Side-chain changes in a minibinder against a Chloroflexota phage portal protein

The surface covered by this binder was a mostly helical patch on a phage portal protein from Chloroflexota, where hydrophobic side chains lay among serines and other polar residues. The binder was a 64-residue miniprotein with three helices. Every verdict on binding here came from a computed assessment of a predicted structure, and nothing was measured.

Target sequence, possibly one domain of the protein: MYQTSYPRSNNRQQEVTREYSRILSAAVVSAQFRQMLLSNPGMALTAGFGGEKFQLNNEDRNRLTEIRATTLADFASQLNIAMKAPVMGRSAVAAD

Starting binder: SEEEFKKEAKKLMYLLYLHFTGKGKKKNKEKFYKELFESIFTVFTSFPQKKVDAFMDKFEKILN

Each round was built on and compared with the parent, meaning the best design up to that point.

Round 1 combined F37W/E60S, and predicted binding was essentially unchanged. On binder helix 2, tryptophan kept most of Phe37's partners, trading the target's Ser21 for Leu79. On helix 3, serine gave up Glu60's hydrogen bond to the backbone of target Ala31 and only grazed Val29. The separate effects were unknown, and neither change was kept.

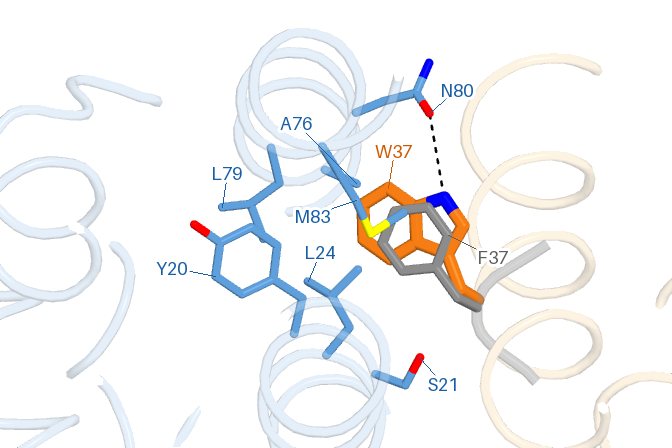
F37W, with the old side chain gray, the new one orange and target residues, including Tyr20, Leu24, Leu79 and Met83, blue. In every panel, a dashed line is a polar contact in that particular model; a bond that most other predictions lack is treated as absent in the text.

With Y33F in round 2, the design ranked about level with the parent, which stayed. The helix 2 ring still lay against target Arg18 and now touched Ser21 too. The backbone hydrogen bond with Ser21 survived, suggesting that the tyrosine hydroxyl contributed little.

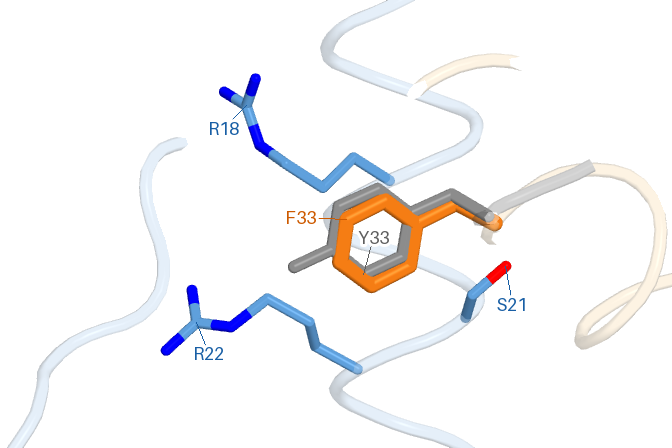
Y33F beside target Arg18, Ser21 and Arg22.

E60F, in round 3, was predicted to diminish binding sharply. The ring reached target Val29 and Phe49, but the Ala31 hydrogen bond disappeared, as did contacts made by binder Leu36, Met56 and Leu63. A salt bridge formed between binder Asp53 and target Arg34. Since the serine variant had tolerated losing that hydrogen bond, the ring's bulk was the likelier problem.

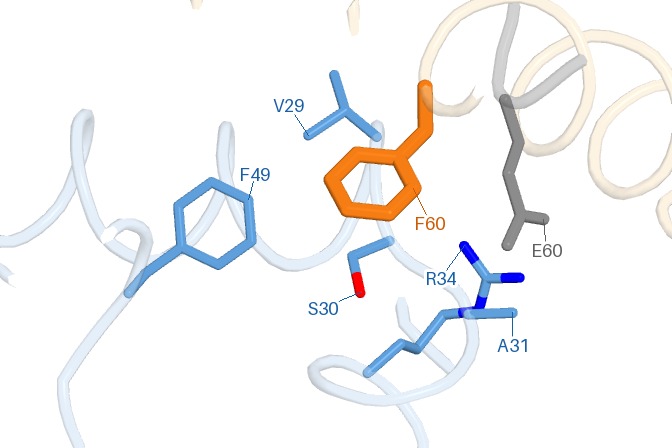
E60F with target Val29, Ala31, Arg34 and Phe49.

Round 4 tried E30A/F44Y, which left the modelled interaction about as strong as before and was not retained. On helix 2, Ala30 still touched target Gln14 but lacked glutamate's hydrogen bond to it. Tyr44 met target Val28, Leu72 and Ala73 just as phenylalanine had, so there appeared to be room for a hydroxyl.

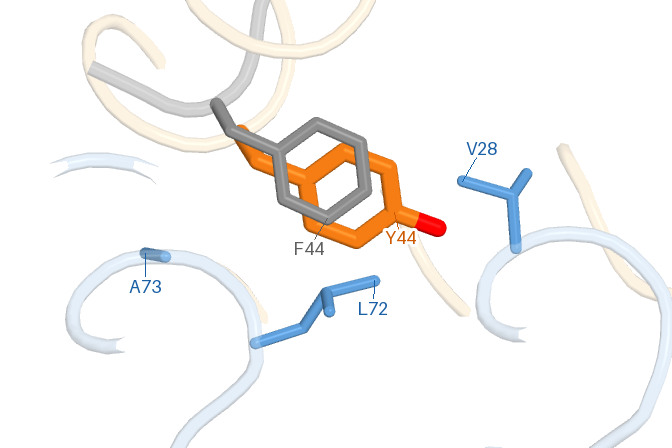
F44Y among target Val28, Leu72 and Ala73.

In round 5, F20R ranked lower. Phe20, on binder helix 1, had rested against the target's Ser25, Val29 and Phe49, whereas arginine found no lasting partner. A flexible, charged side chain was probably a poor match for this largely nonpolar spot.

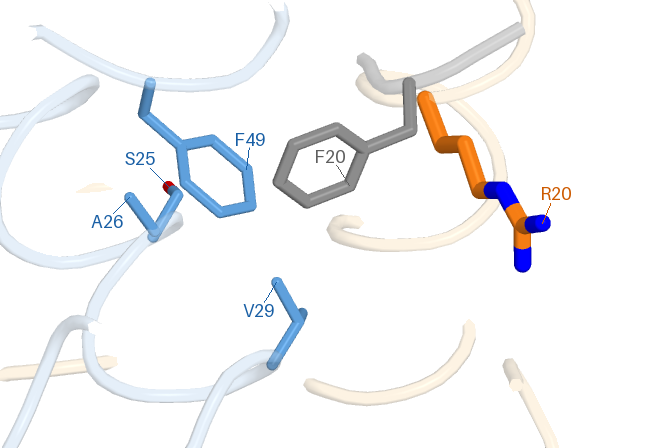
F20R near target Ser25, Val29 and Phe49.

L36T reduced predicted binding in round 6. Leucine had leaned from helix 2 onto target Ser21, while threonine only brushed Ser21 and Ser25. Its shorter reach may have been responsible, along with its lower preference for helices.

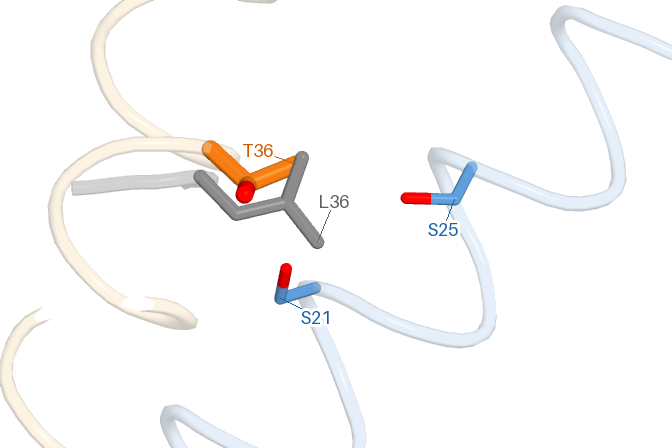
L36T opposite target Ser21 and Ser25.

Round 7 introduced T45L, with no real effect on the ranking. Threonine had scarcely reached target Ser77 from helix 2, and leucine engaged both Ser77 and Asn80. However, binder Phe37 lost touch with target Ser21, Leu24 and Asn80 as nearby contacts shuffled, perhaps cancelling the gain. The starting design remained the parent.

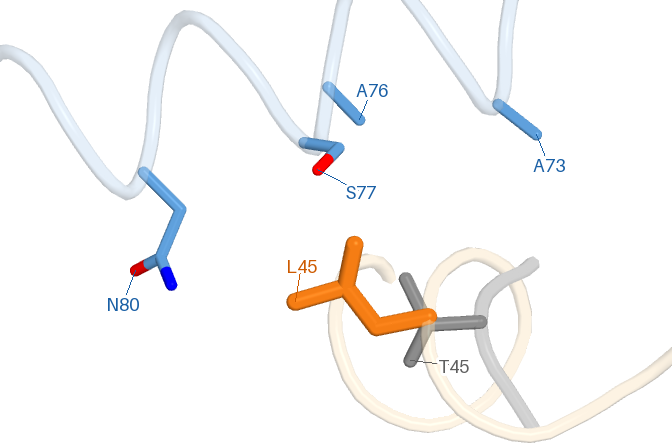
T45L alongside target Ala76, Ser77 and Asn80.

Round 8 made the change F44L, and the modelled interaction got stronger. Leucine held on to target Leu72 and Ala73 but released Val28, which binder Phe59 now contacted, and binder Ile40 reached target Ser25. A side chain smaller than phenylalanine or tyrosine may have let its neighbours settle more closely. This variant became the parent.

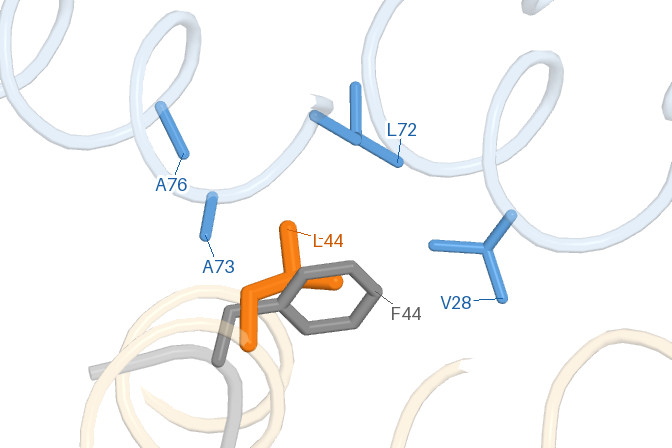
F44L with target Val28, Leu72, Ala73 and Ala76.

E30L, in round 9, left predicted binding about the same and was set aside. Leucine lost the hydrogen bond to target Gln14 but lay against both Gln14 and Thr17. Together with the earlier alanine variant, this suggested that the bond was dispensable.

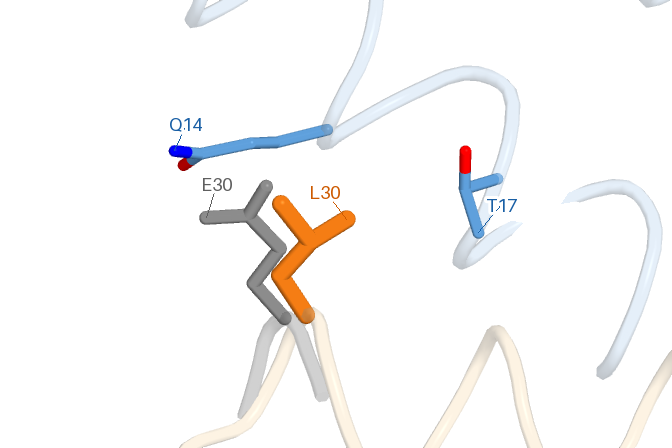
E30L next to target Gln14 and Thr17.

In round 10, F37S ranked far lower. Phenylalanine had spanned the target's Tyr20, Ser21, Leu24, Asn80 and Met83. Serine instead hydrogen bonded to target Ser25, with the binder sitting in a different pose. A sizeable hydrophobic group here seemed necessary to hold the original arrangement.

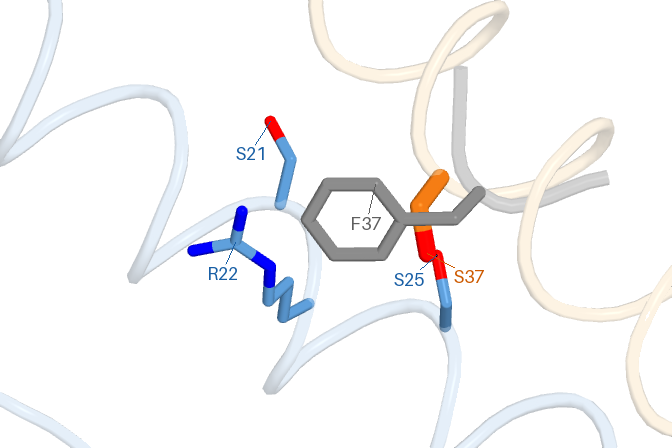
F37S with target Ser21, Arg22 and Ser25, the old binder laid onto the new pose.

The modelled interaction became much weaker with I40K in round 11. Isoleucine, on helix 2, had sat against target Leu24 and Ser25, and the lysine variant could not be placed reliably on the target. The cost of burying a charge beside Leu24 was a plausible cause, though there were no dependable new contacts to confirm it.

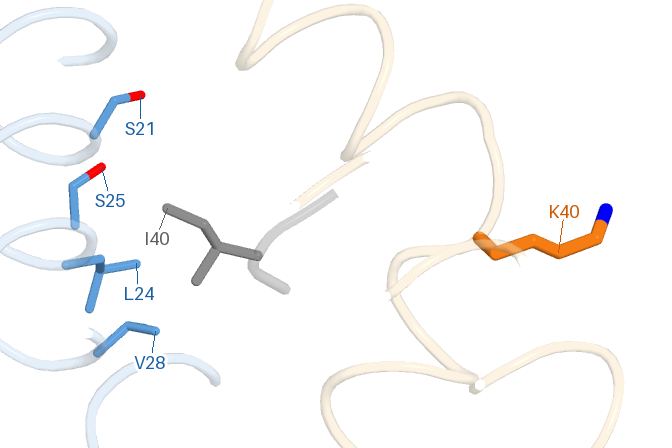
I40K laid onto the parent's pose, near target Ser21, Leu24, Ser25 and Val28.

M56Y, in round 12, was predicted to boost binding. On helix 3, tyrosine preserved methionine's contacts with target Val28 and Arg34 and extended to Leu72, while binder Glu60 gained a salt bridge to Arg34. The broad, rigid ring probably filled this space more fully. It was carried forward alongside F44L.

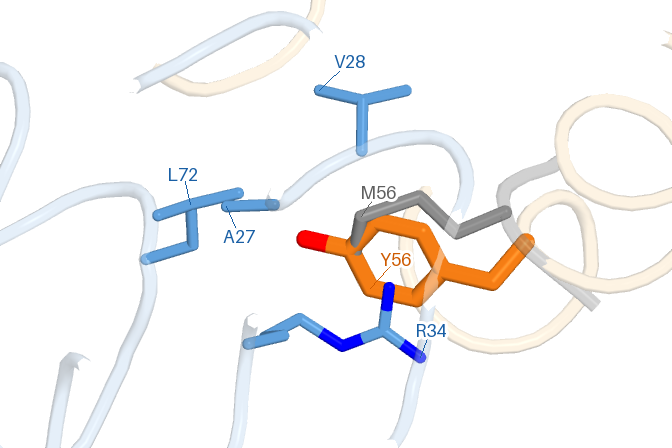
M56Y among target Val28, Arg34 and Leu72.

Round 13 paired Y33H/F59Y, and predicted binding was reduced. His33 stayed on target Arg18, added Thr17 and hydrogen bonded to Ser21 in place of the earlier backbone bond. On helix 3, position 59 shifted from target Val28 to Val29, and binder Glu60 lost its salt bridge. Added polarity may have been costly, but neither change could be blamed individually.

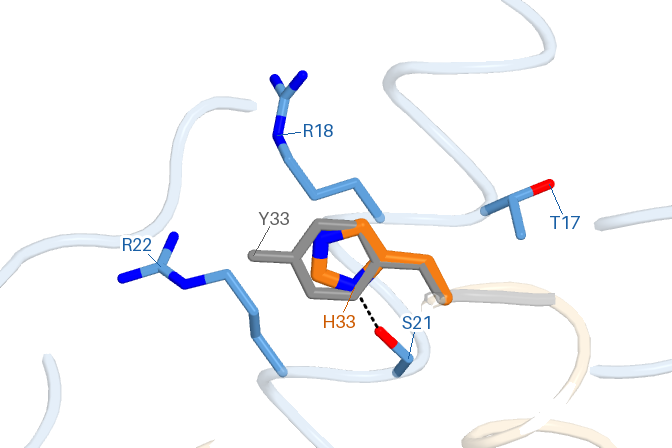
Y33H beside target Thr17, Arg18 and Ser21.

I40V ranked roughly even with the parent in round 14 and was not adopted. Valine maintained the contact with target Leu24 but fell short of Ser25. Trimming this side chain appeared tolerable while it remained hydrophobic.

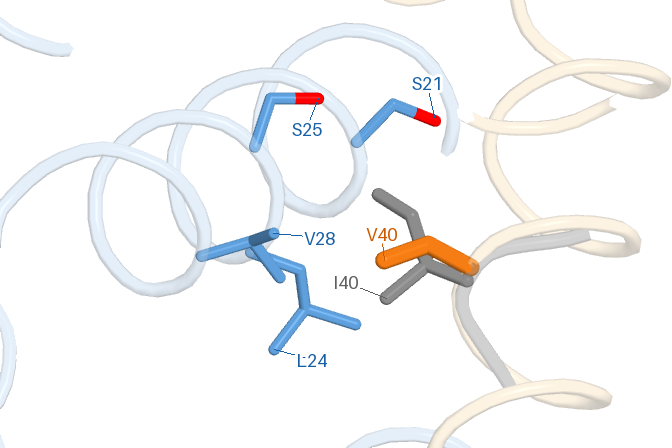
I40V facing target Leu24, Ser25 and Val28.

Round 15 brought F37L/F59A, which improved predicted binding. Leu37 retained target Tyr20, Ser21 and Met83, added Thr17 and let go of Leu24 and Asn80, while binder Phe41 picked up Leu24 and Met83. Ala59 only skimmed target Val28, where phenylalanine had rested, and Val29. Less bulk may have allowed a better fit, although neither change was tested alone. Both passed into the new parent.

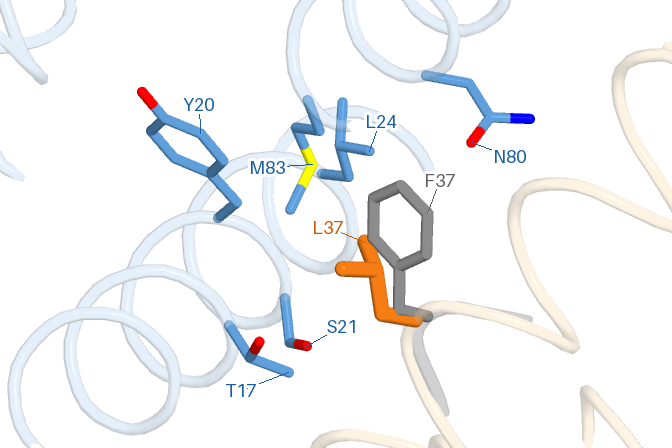
F37L with target Thr17, Tyr20, Ser21, Leu24 and Met83.

With I40L in round 16, the modelled interaction held steady, and the parent was kept. Leucine touched target Leu24, as isoleucine had, and also Ser21, while binder Leu44 lost target Ala73. As with valine, nonpolar character seemed to matter more than exact shape.

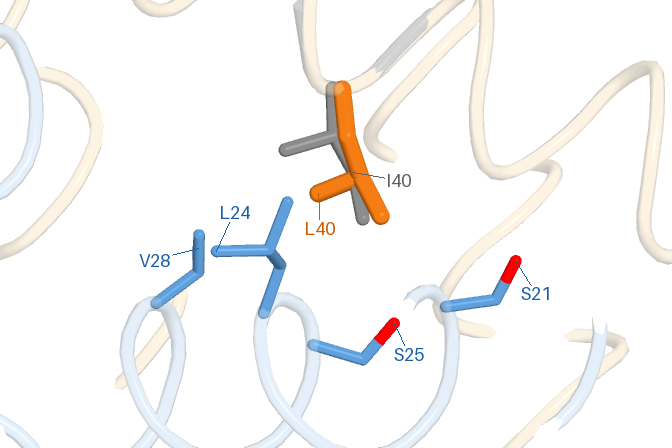
I40L near target Ser21, Leu24 and Ser25.

F55R ranked lower in round 17. The helix 3 phenylalanine had covered target Val28, but arginine made no persistent contact, and binder Asn64 lost its hydrogen bond to the backbone of target Val29. Much as at position 20, a charged group probably could not replace a ring against valine.

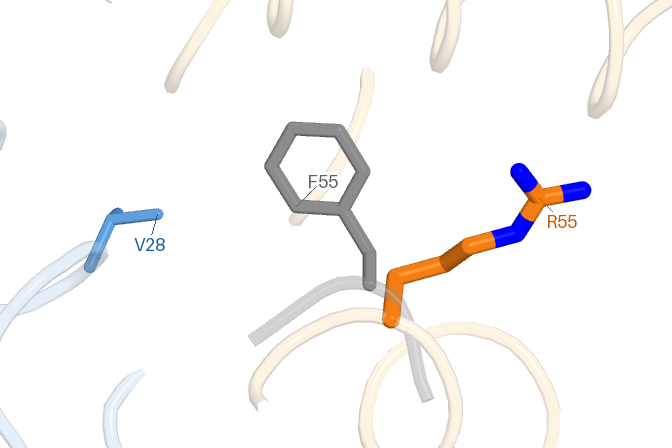
F55R beside target Val28.

The best design overall came from round 15. It carried F37L/F44L/M56Y/F59A and ranked far higher than the start, with a confidently predicted interface.

Final binder: SEEEFKKEAKKLMYLLYLHFTGKGKKKNKEKFYKELLESIFTVLTSFPQKKVDAFYDKAEKILN

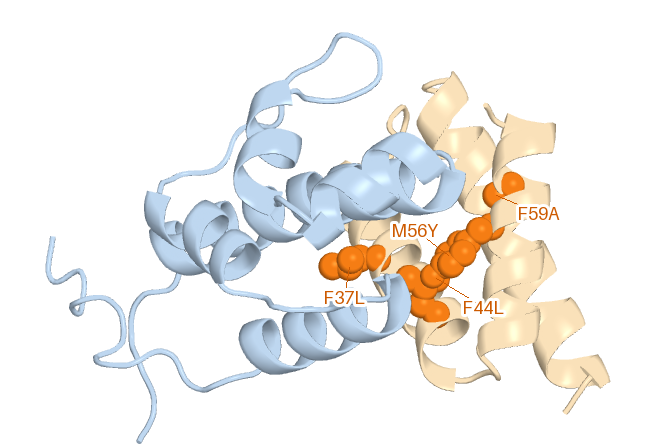
The final complex, with the target pale blue, the binder pale orange and side chains that differ from the start as orange spheres.

Taken together, the predictions favored a hydrophobic face with well-matched side-chain sizes. On binder helix 2, that meant Leu36 against target Ser21, a substantial nonpolar residue at 37 against Tyr20 and Met83, and an aliphatic one at 40 against Leu24. Binder Phe41, never varied, bridged target helices, and leucine was preferred to a ring at 44, beside target Leu72. From the other helices, the binder's aromatic Phe20, Phe55 and Tyr56 covered the region around target Val28 and Val29. Binder positions 30 and 45 were permissive, and alanine suited 59, at least alongside Leu37. The things to avoid, by these predictions, were positive charges at binder positions 20, 40 and 55, small polar residues at 36 and 37, the Y33H/F59Y pair, and a bulky ring at 60.